# Substitutions in a minibinder against a Bacteroidota thioredoxin family protein

A cysteine, the first of a thioredoxin-style Cys-x-x-Cys motif, marked one edge of the binding site on this thioredoxin family protein from Bacteroidota. The site took in the helix after that cysteine and a neighbouring loop containing a methionine.

Target sequence: MTPETLSELKNNEPAVMLYFHNDVCGVCKVLWPKVEALMRERFPLIKVVRVDANESRELAGQIQMMSIPGLLLYMDGHEYYRGNGMVSMSQMEEQIARPYHLMFDQA

Starting binder, 84 residues: NNYSPEEVQEALDRLREIFAEMAEKYGLSDEDKAKADRILDIARNYPGLLMELLAFTIEASQAPNREEAVEYIELMLEAAEAQQ

Here is the predicted structure of the unmutated complex.
């Protein structure tokens, strides 16, 4: 993923979450199913995109994503949530719930 | 993969020390301490994983409460068990 691709994604999606990982990160491999399930079950209107950090070094540098696993939530093109390394699933859920419902429950 | 025995032992000692600090700081149960011991038992056989978990444990030791610290230990154990 490039900075240009992220810019397009943020502008074309009401809400998008990036999940930064690589092929040697053991914690990333076990965390991903938990993130995927939570987002699918509780926040289905957020688009979730997996980003290989090794293939996305320019982007990672620009957004200052310095560790993996890494999580970034954009809503209306603005960053609302960031998680690095040690991510509590319950704390993530709590932090995403309010902006999610404000955005999507107003319909 | 290219770690010397000294590097592996140093990392193991450091990881054990941080788990002991967490156990005191957060009042970890005997069950949670056993999970930490299990992580050490597995990680000694997988140097790359050991170095990854040491870095994560340094961050985990800064958890705002016991519940998050325990959640991080459980995630690290799951990662270690998947390596086997």
């Amino acid at each position: 993923m490039t900075p240009e691709t992220l810019s397009e994604l943020k502008n074309n999606e009401p809400a998008v979450m990036l999940y930064f990982h690589n092929d040697v990160c053991g914690v990333c491999k076990v965390l991903w199913p938990k993130v995927e399930a939570l987002m699918r079950e509780r926040f289905p209107l957020i688009k979730v995109v997996r980003v290989d950090a090794n293939e996305s070094r320019e982007l990672a540098g620009q957004i200052q994503m310095m560790s993996i696993p890494g999580l970034l939530l954009y809503m209306d093109g603005h960053e609302y949530y960031r998680g690095n390394g040690m991510v509590s699933m319950s704390q993530m859920e709590e932090q995403i719930a309010r902006p999610y419902h404000l955005m999507f429950d107003q319909a | 993969n290219n770690y010397s025995p000294e590097e592996v032992q140093e990392a193991l000692d450091r990881l054990r020390e941080i788990f002991a600090e967490m156990a005191e700081k957060y009042g970890l149960s005997d069950e949670d301490k056993a999970k930490a011991d299990r992580i050490l038992d597995i990680a000694r056989n997988y140097p790359g994983l050991l170095m990854e978990l040491l870095a994560f444990t340094i961050e985990a030791s800064q958890a705002p409460n016991r519940e998050e610290a325990v959640e991080y230990i459980e995630l690290m154990l799951e990662a270690a068990e998947a390596q086997q």

All structures and outcomes here were computed, with each effect resting on a prediction of the interface rather than a measurement. Each mutant was compared with its parent, the best design up to that point.

At the start, binder helix 3 met the target at Cys25 through Val27 and at Pro69, Gly85 and Met86. Binder helix 4 lay against target Val27, Val30, Leu31 and Lys34 and reached Met86 through Met89.

## E78W

Modelling of E78W against the target placed it far below the parent. Binder Glu78, in helix 4, had rested on target Val30 and formed a salt bridge with Lys34. Tryptophan is bulky and cannot pair with that charge, which may explain why no reliable complex emerged.

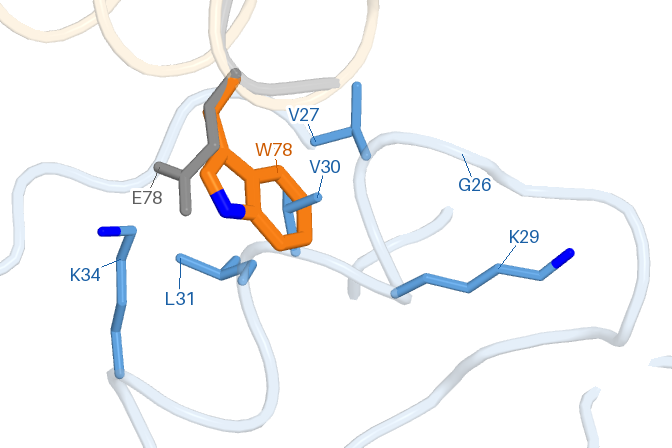
E78W is overlaid on the parent's pose near target Val30 and Lys34, with the old side chain gray, the new one orange and target residues blue. Here and below, any dashes link polar atoms that lie close in one sampled model; the description keeps to bonds found in a majority of the models.

## E59D

Predicted engagement of the target by the E59D mutant waned. Binder Glu59, in helix 3, had only grazed target Asn84, Gly85 and Met86, whereas the shorter aspartate packed against Met86. The contacts did not explain the decline, and Glu59 stayed.

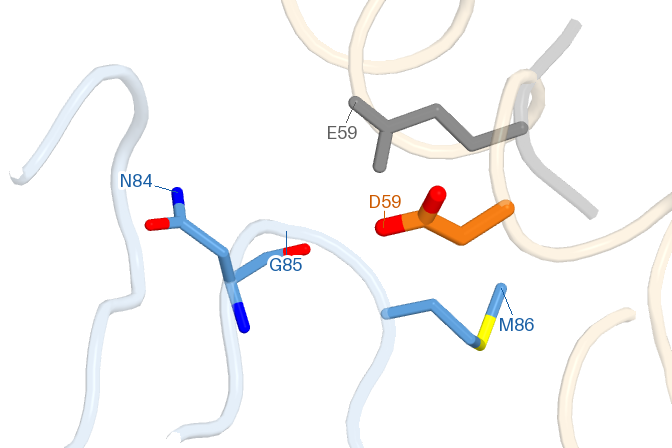
E59D is shown beside target Asn84, Gly85 and Met86.

## L53F+E68Y+A79M

The modelled interface after L53F+E68Y+A79M was plausibly much less stable. Binder Leu53 had brushed target Val27 from helix 3, while in helix 4 Glu68 had touched Ser88 and Ala79 had met Val27 and Val30. The mutant could not be placed with confidence. All three side chains grew, so crowding was possible, but none could be singled out.

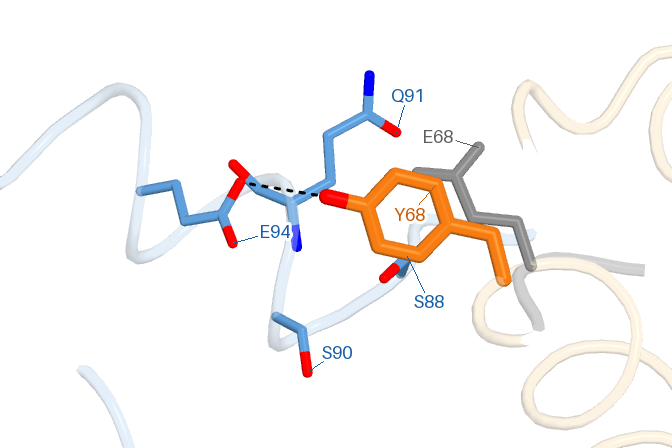
E68Y is shown with target Ser88, Ser90, Gln91 and Glu94.

## E68I

The prediction for E68I put it above the parent. Binder position 68 traded its contact with target Ser88 for packing on Gln91. Binder Glu71 gained hydrogen bonds to the side chain and backbone of target Ser90, and Glu59 gained one to the Met86 backbone, although Ala60 lost touch with Met86. Removing a charge close to Glu71 may have helped it settle against the target. This mutant became the parent.

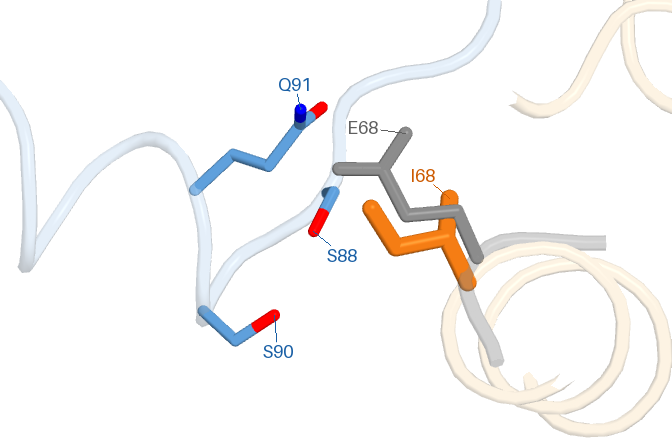
E68I is shown with target Ser88, Ser90 and Gln91.

## E52R

Computed engagement by the E52R mutant fell sharply. Binder Glu52, in helix 3, had packed on target Cys25 and hydrogen-bonded to the backbone of Gly26 and Val27. Arginine merely skimmed Val24, and binder Glu59 and Glu71 also lost contacts. Backbone NH groups at the start of a helix favor a carboxylate, so the positive side chain probably had no way to take over this role.

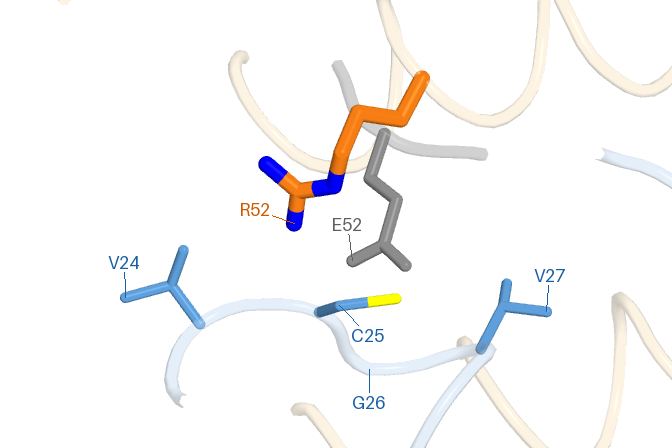
E52R is shown beside target Val24 through Val27.

## E52V+Y72K+A79N

After E52V+Y72K+A79N, the interface was predicted to be far less stable, and no dependable pose was found. Valine could not make the hydrogen bonds of binder Glu52. In helix 4, lysine replaced the Tyr72 ring that had covered target Met86, Val87 and Ser88, and polar asparagine replaced the alanine facing Val27. Any of these could have contributed.

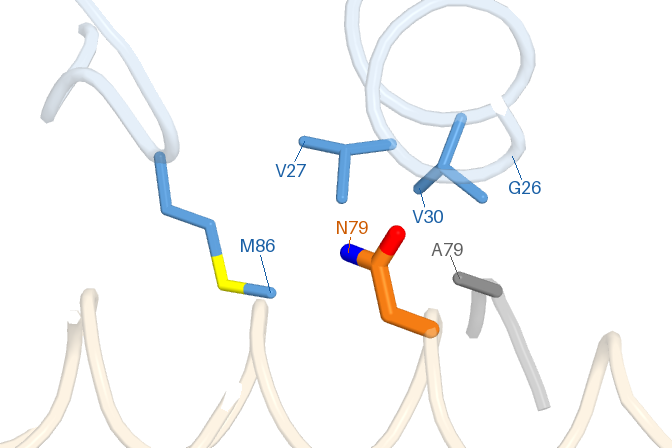
A79N is shown with target Gly26, Val27, Val30 and Met86.

## E71D+Y72W+A79L

Modelling ranked E71D+Y72W+A79L far below the parent, again without a trustworthy pose. Binder Glu71 had hydrogen-bonded to target Ser88 and Ser90 and to the Met89 and Ser90 backbone. Aspartate may have been too short for this network, but the larger residues at binder positions 72 and 79 could equally have crowded helix 4.

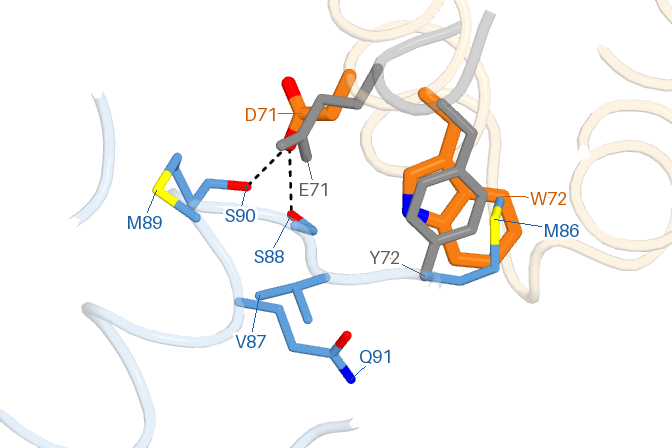
E71D and Y72W are shown along target Met86 through Gln91.

## A36I+E59Q+Y72Q

Predicted engagement by the A36I+E59Q+Y72Q mutant intensified. Binder position 36, in helix 2, had no lasting target contact before or after. Gln59 exchanged the glutamate's contacts with target Met86 for a hydrogen bond to Ser67 and packing on Gly85. Gln72 touched only Met86, where tyrosine had also covered Val87 and Ser88. Binder Ile68 picked up Ser88, and Phe56 lost Met86.

Smaller or uncharged polar side chains may have suited this loop, though the comparison could not divide the credit. All three substitutions were carried forward.

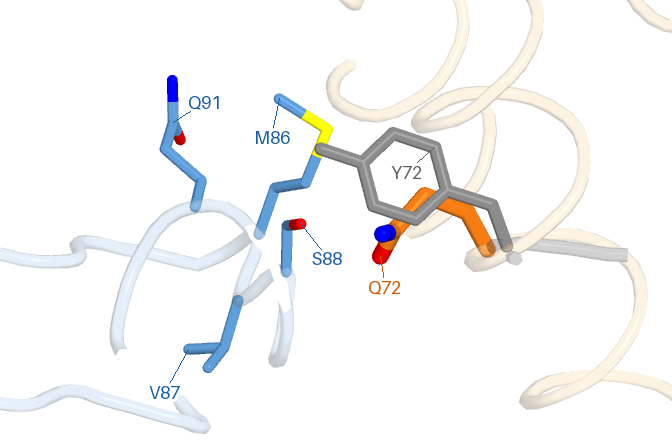
Y72Q is shown with target Met86, Val87, Ser88 and Gln91.

## L53M

The modelled interface after L53M was plausibly as stable as before. Methionine, like leucine, only brushed target Val27, suggesting a peripheral position. Binder Ala79 added contacts with target Gly26 and Val30 to no clear benefit, and Leu53 was kept.

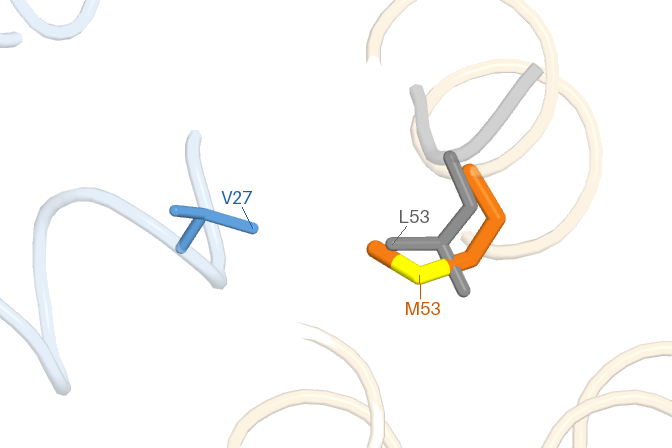
L53M is shown near target Val27.

## I68V

The calculation placed I68V about level with the parent. Both branched side chains packed on target Ser88 and Gln91, so isoleucine's extra carbon apparently mattered little. The binder retained Ile68.

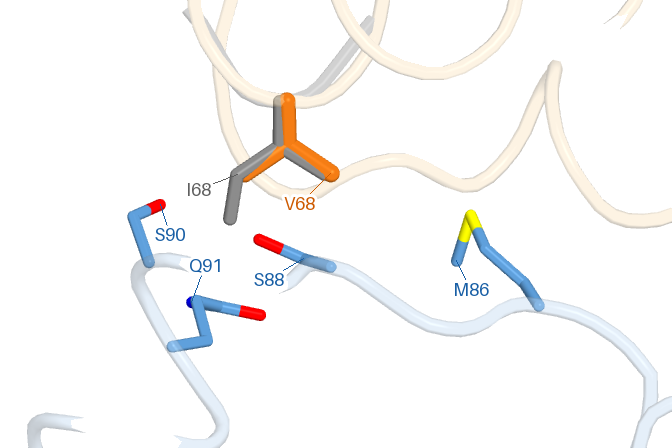
I68V is shown with target Met86, Ser88, Ser90 and Gln91.

## L75A

Engagement by the L75A mutant dropped steeply in the prediction. Binder Leu75, in helix 4, had covered the greasy patch of target Val27, Val30 and Leu31. Alanine touched only Met86, and binder Gln59 lost its bond to target Ser67. A methyl group was probably too small to bury the patch.

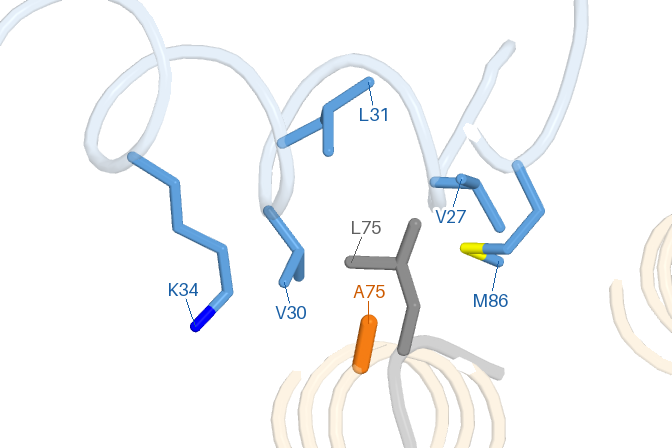
L75A is shown with target Val27, Val30, Leu31, Lys34 and Met86.

## A79E

With A79E, the computed interface was plausibly less stable. Glutamate kept the alanine's contact with target Val27 and added Gly26, while the bond from binder Gln59 to target Ser67 disappeared. Holding a charge against a nonpolar surface, with no partner for it, may have cost more than the added packing repaid.

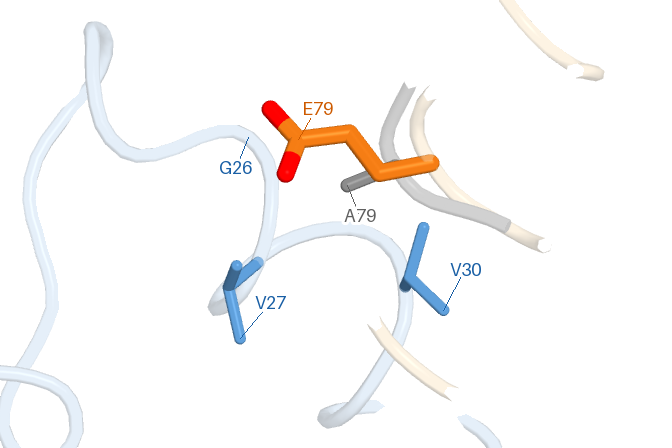
A79E is shown with target Gly26, Val27 and Val30.

## Q59E+I68E+Q72Y

Modelling put Q59E+I68E+Q72Y far below the parent. These reversions left only Ile36 differing from the start, suggesting that A36I alone accounted for little. Binder Glu59 left target Ser67 and Gly85 for Met86, Glu68 added a hydrogen bond to Ser88, Tyr72 again covered Met86 through Ser88, and Phe56 regained Met86. Added contacts evidently did not guarantee a better prediction.

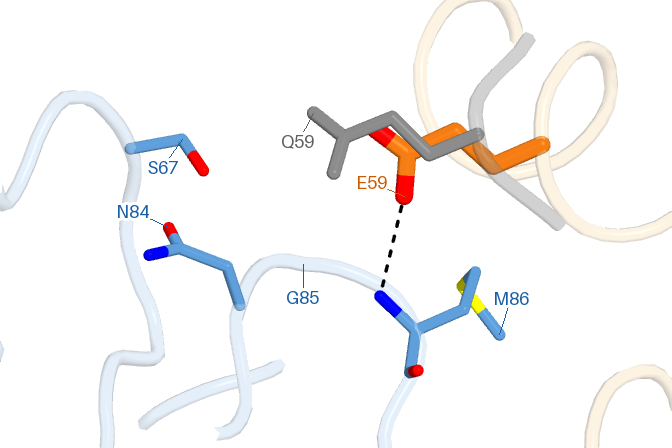
Q59E is shown with target Ser67, Asn84, Gly85 and Met86.

## F56I

Computed engagement by the F56I mutant grew. Binder Phe56, in helix 3, had been touching only target Val27, whereas isoleucine reached both Val27 and Met86. Binder Glu52 added packing on Val27, and Gln59 moved from target Ser67 and Gly85 to bond with the Asn84 backbone and pack on Met86. Binder Ile68 lost target Ser88. The more compact side chain may have let helix 3 fit both parts of the site, and this mutant became the parent.

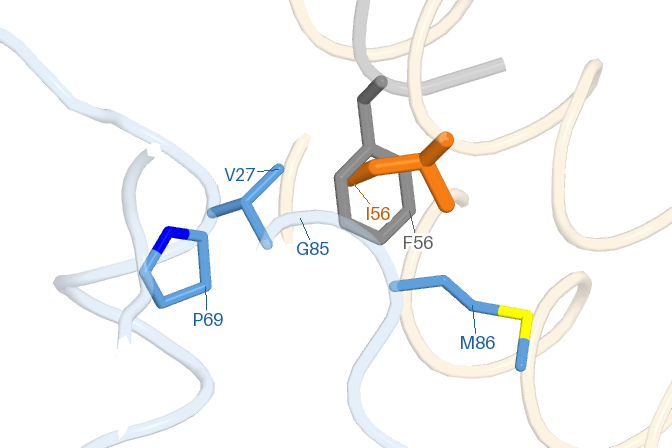
F56I is shown with target Val27, Pro69, Gly85 and Met86.

## E52P

The predicted interface after E52P was much less stable. Proline held none of the glutamate's contacts with target Cys25, Gly26 and Val27. Binder Ile56 also lost target Met86, and Gln59 lost its bonds to the Asn84 and Met86 backbone. As with arginine, the missing carboxylate was a likely cause, and proline may also have distorted helix 3.

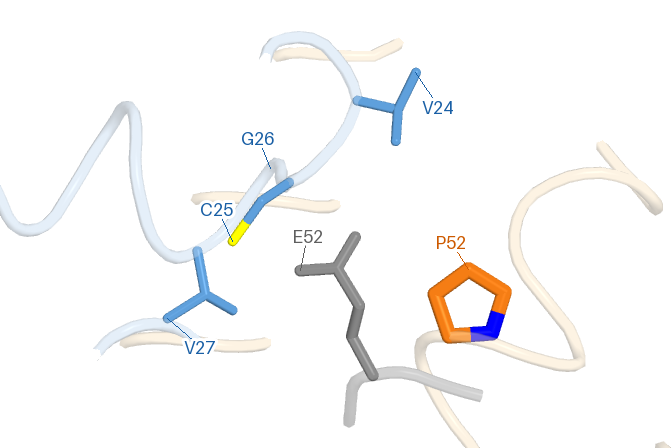
E52P is shown beside target Val24 through Val27.

## L75F

The prediction placed L75F roughly level with the parent. In this parent, binder Leu75 lay on target Leu31 and Lys34. Phenylalanine kept both and added Val27 and Val30, while binder Ala79 shifted from Val27 to Val30. Either large hydrophobic residue seemed adequate, and leucine stayed.

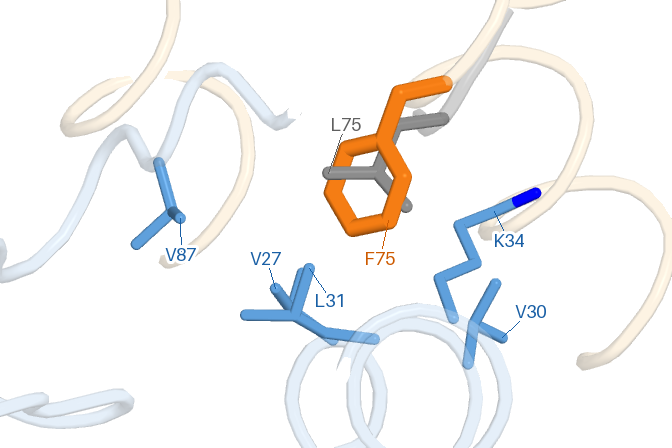
L75F is shown with target Val27, Val30, Leu31, Lys34 and Val87.

## E52K+I68Q+L75Y

Modelled engagement by the E52K+I68Q+L75Y mutant weakened greatly, and the binder shifted on the target. Binder Lys52 packed on target Val27 and Ile68 without the glutamate's backbone bonds. Binder Gln68 lost target Gln91, and Tyr75 left Leu31, lying on Val30 and Lys34 and bonding to the Gly85 backbone.

Binder Ala82 and Gln83 found target Lys29 and Val24, respectively, but Glu71 lost Ser88 and Gln59 lost Asn84. The result fitted the earlier losses at position 52, although the other substitutions may have shared the cost.

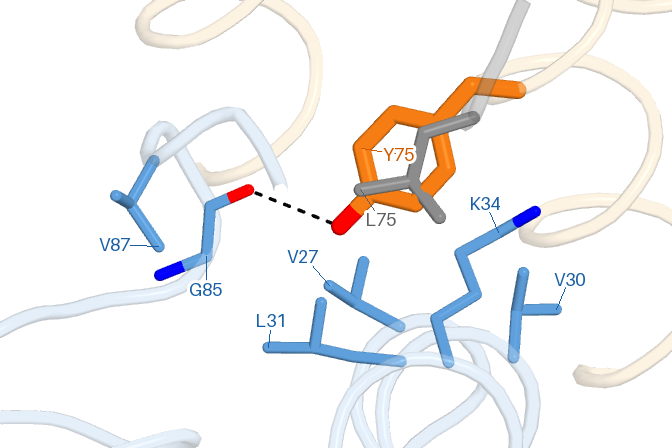
L75Y is shown with target Val27, Val30, Leu31, Lys34, Gly85 and Val87.

## P64L

After P64L, the modelled interface was plausibly less stable. Pro64, in a binder loop, had hardly touched target Gln91. Leucine packed on Met86, as did binder Ala60, while Gln59 gave up Met86 and both backbone bonds for target Ser67. The leucine may have displaced Gln59, or the loop may have needed proline's rigidity.

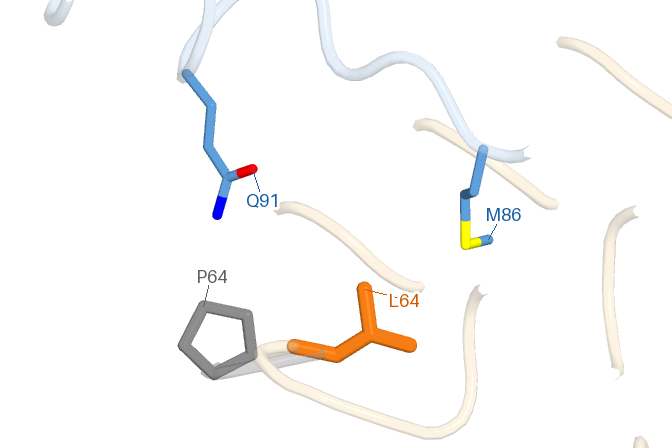
P64L is shown with target Met86 and Gln91.

## Q72Y

Modelling of Q72Y placed it far below the parent. Binder Gln72 had packed on target Met86 and hydrogen-bonded to the Val87 backbone. Tyrosine covered Met86 through Ser88 but lacked that bond, and binder Glu71 lost its bond to the target Ser90 backbone. This lone reversion showed that glutamine mattered in this parent, probably because a slim amide fitted the loop's backbone better than a ring did.

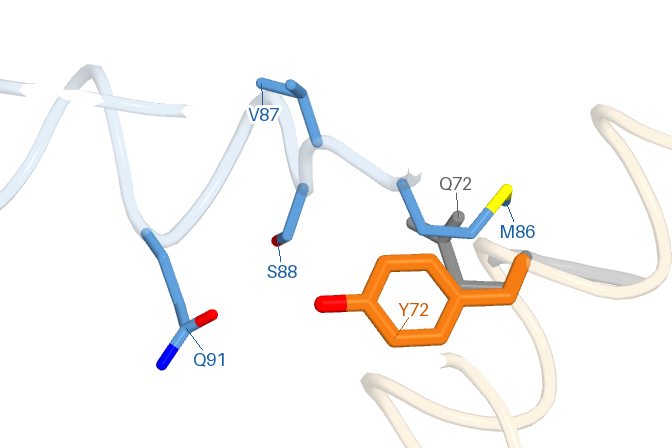
Q72Y is shown with target Met86, Val87, Ser88 and Gln91.

## The final design

The best design carried A36I+F56I+E59Q+E68I+Y72Q. It was predicted to be far better than the start, with a confidently modelled interface.

Final sequence: NNYSPEEVQEALDRLREIFAEMAEKYGLSDEDKAKIDRILDIARNYPGLLMELLAITIQASQAPNREIAVEQIELMLEAAEAQQ

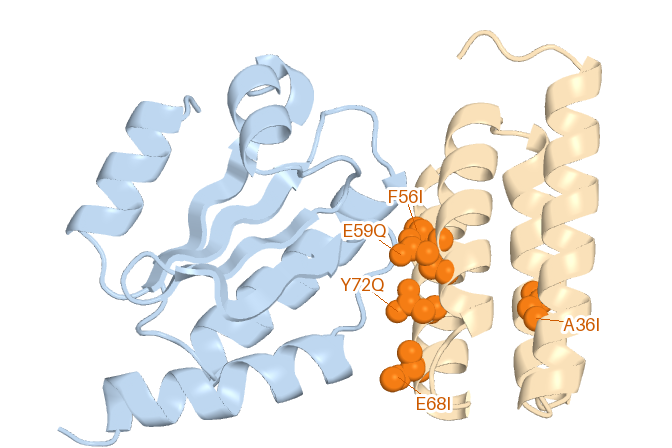
The final complex is shown with the target pale blue, the binder pale orange and the side chains that differ from the start as orange spheres.

## What this target wants from a binder

The predictions favored a hydrophobic centre flanked by well-placed polar groups. In the centre, they preferred a compact isoleucine at binder position 56, between target Val27 and Met86, and leucine or phenylalanine at 75, over Leu31. Small, uncharged alanine suited position 79 beside target Val27.

On one flank, they favored binder Glu52 against the target Gly26 and Val27 backbone, and Glu78 paired with Lys34. On the other, they favored Gln72 bonding to the target Val87 backbone, with isoleucine or valine at binder position 68 near Gln91. Binder Gln59 bonded to the target Asn84 and Met86 backbone and Glu71 to Ser88 through Ser90, though neither Gln59 nor Glu71 had its contribution isolated.

The modelled outcomes argued against replacing Glu52, shrinking Leu75 to alanine, or putting tryptophan at 78, tyrosine at 72, glutamate at 79, aspartate at 59 or leucine at 64. Extra packing seldom improved the prediction when hydrogen bonds to the target backbone were lost in exchange.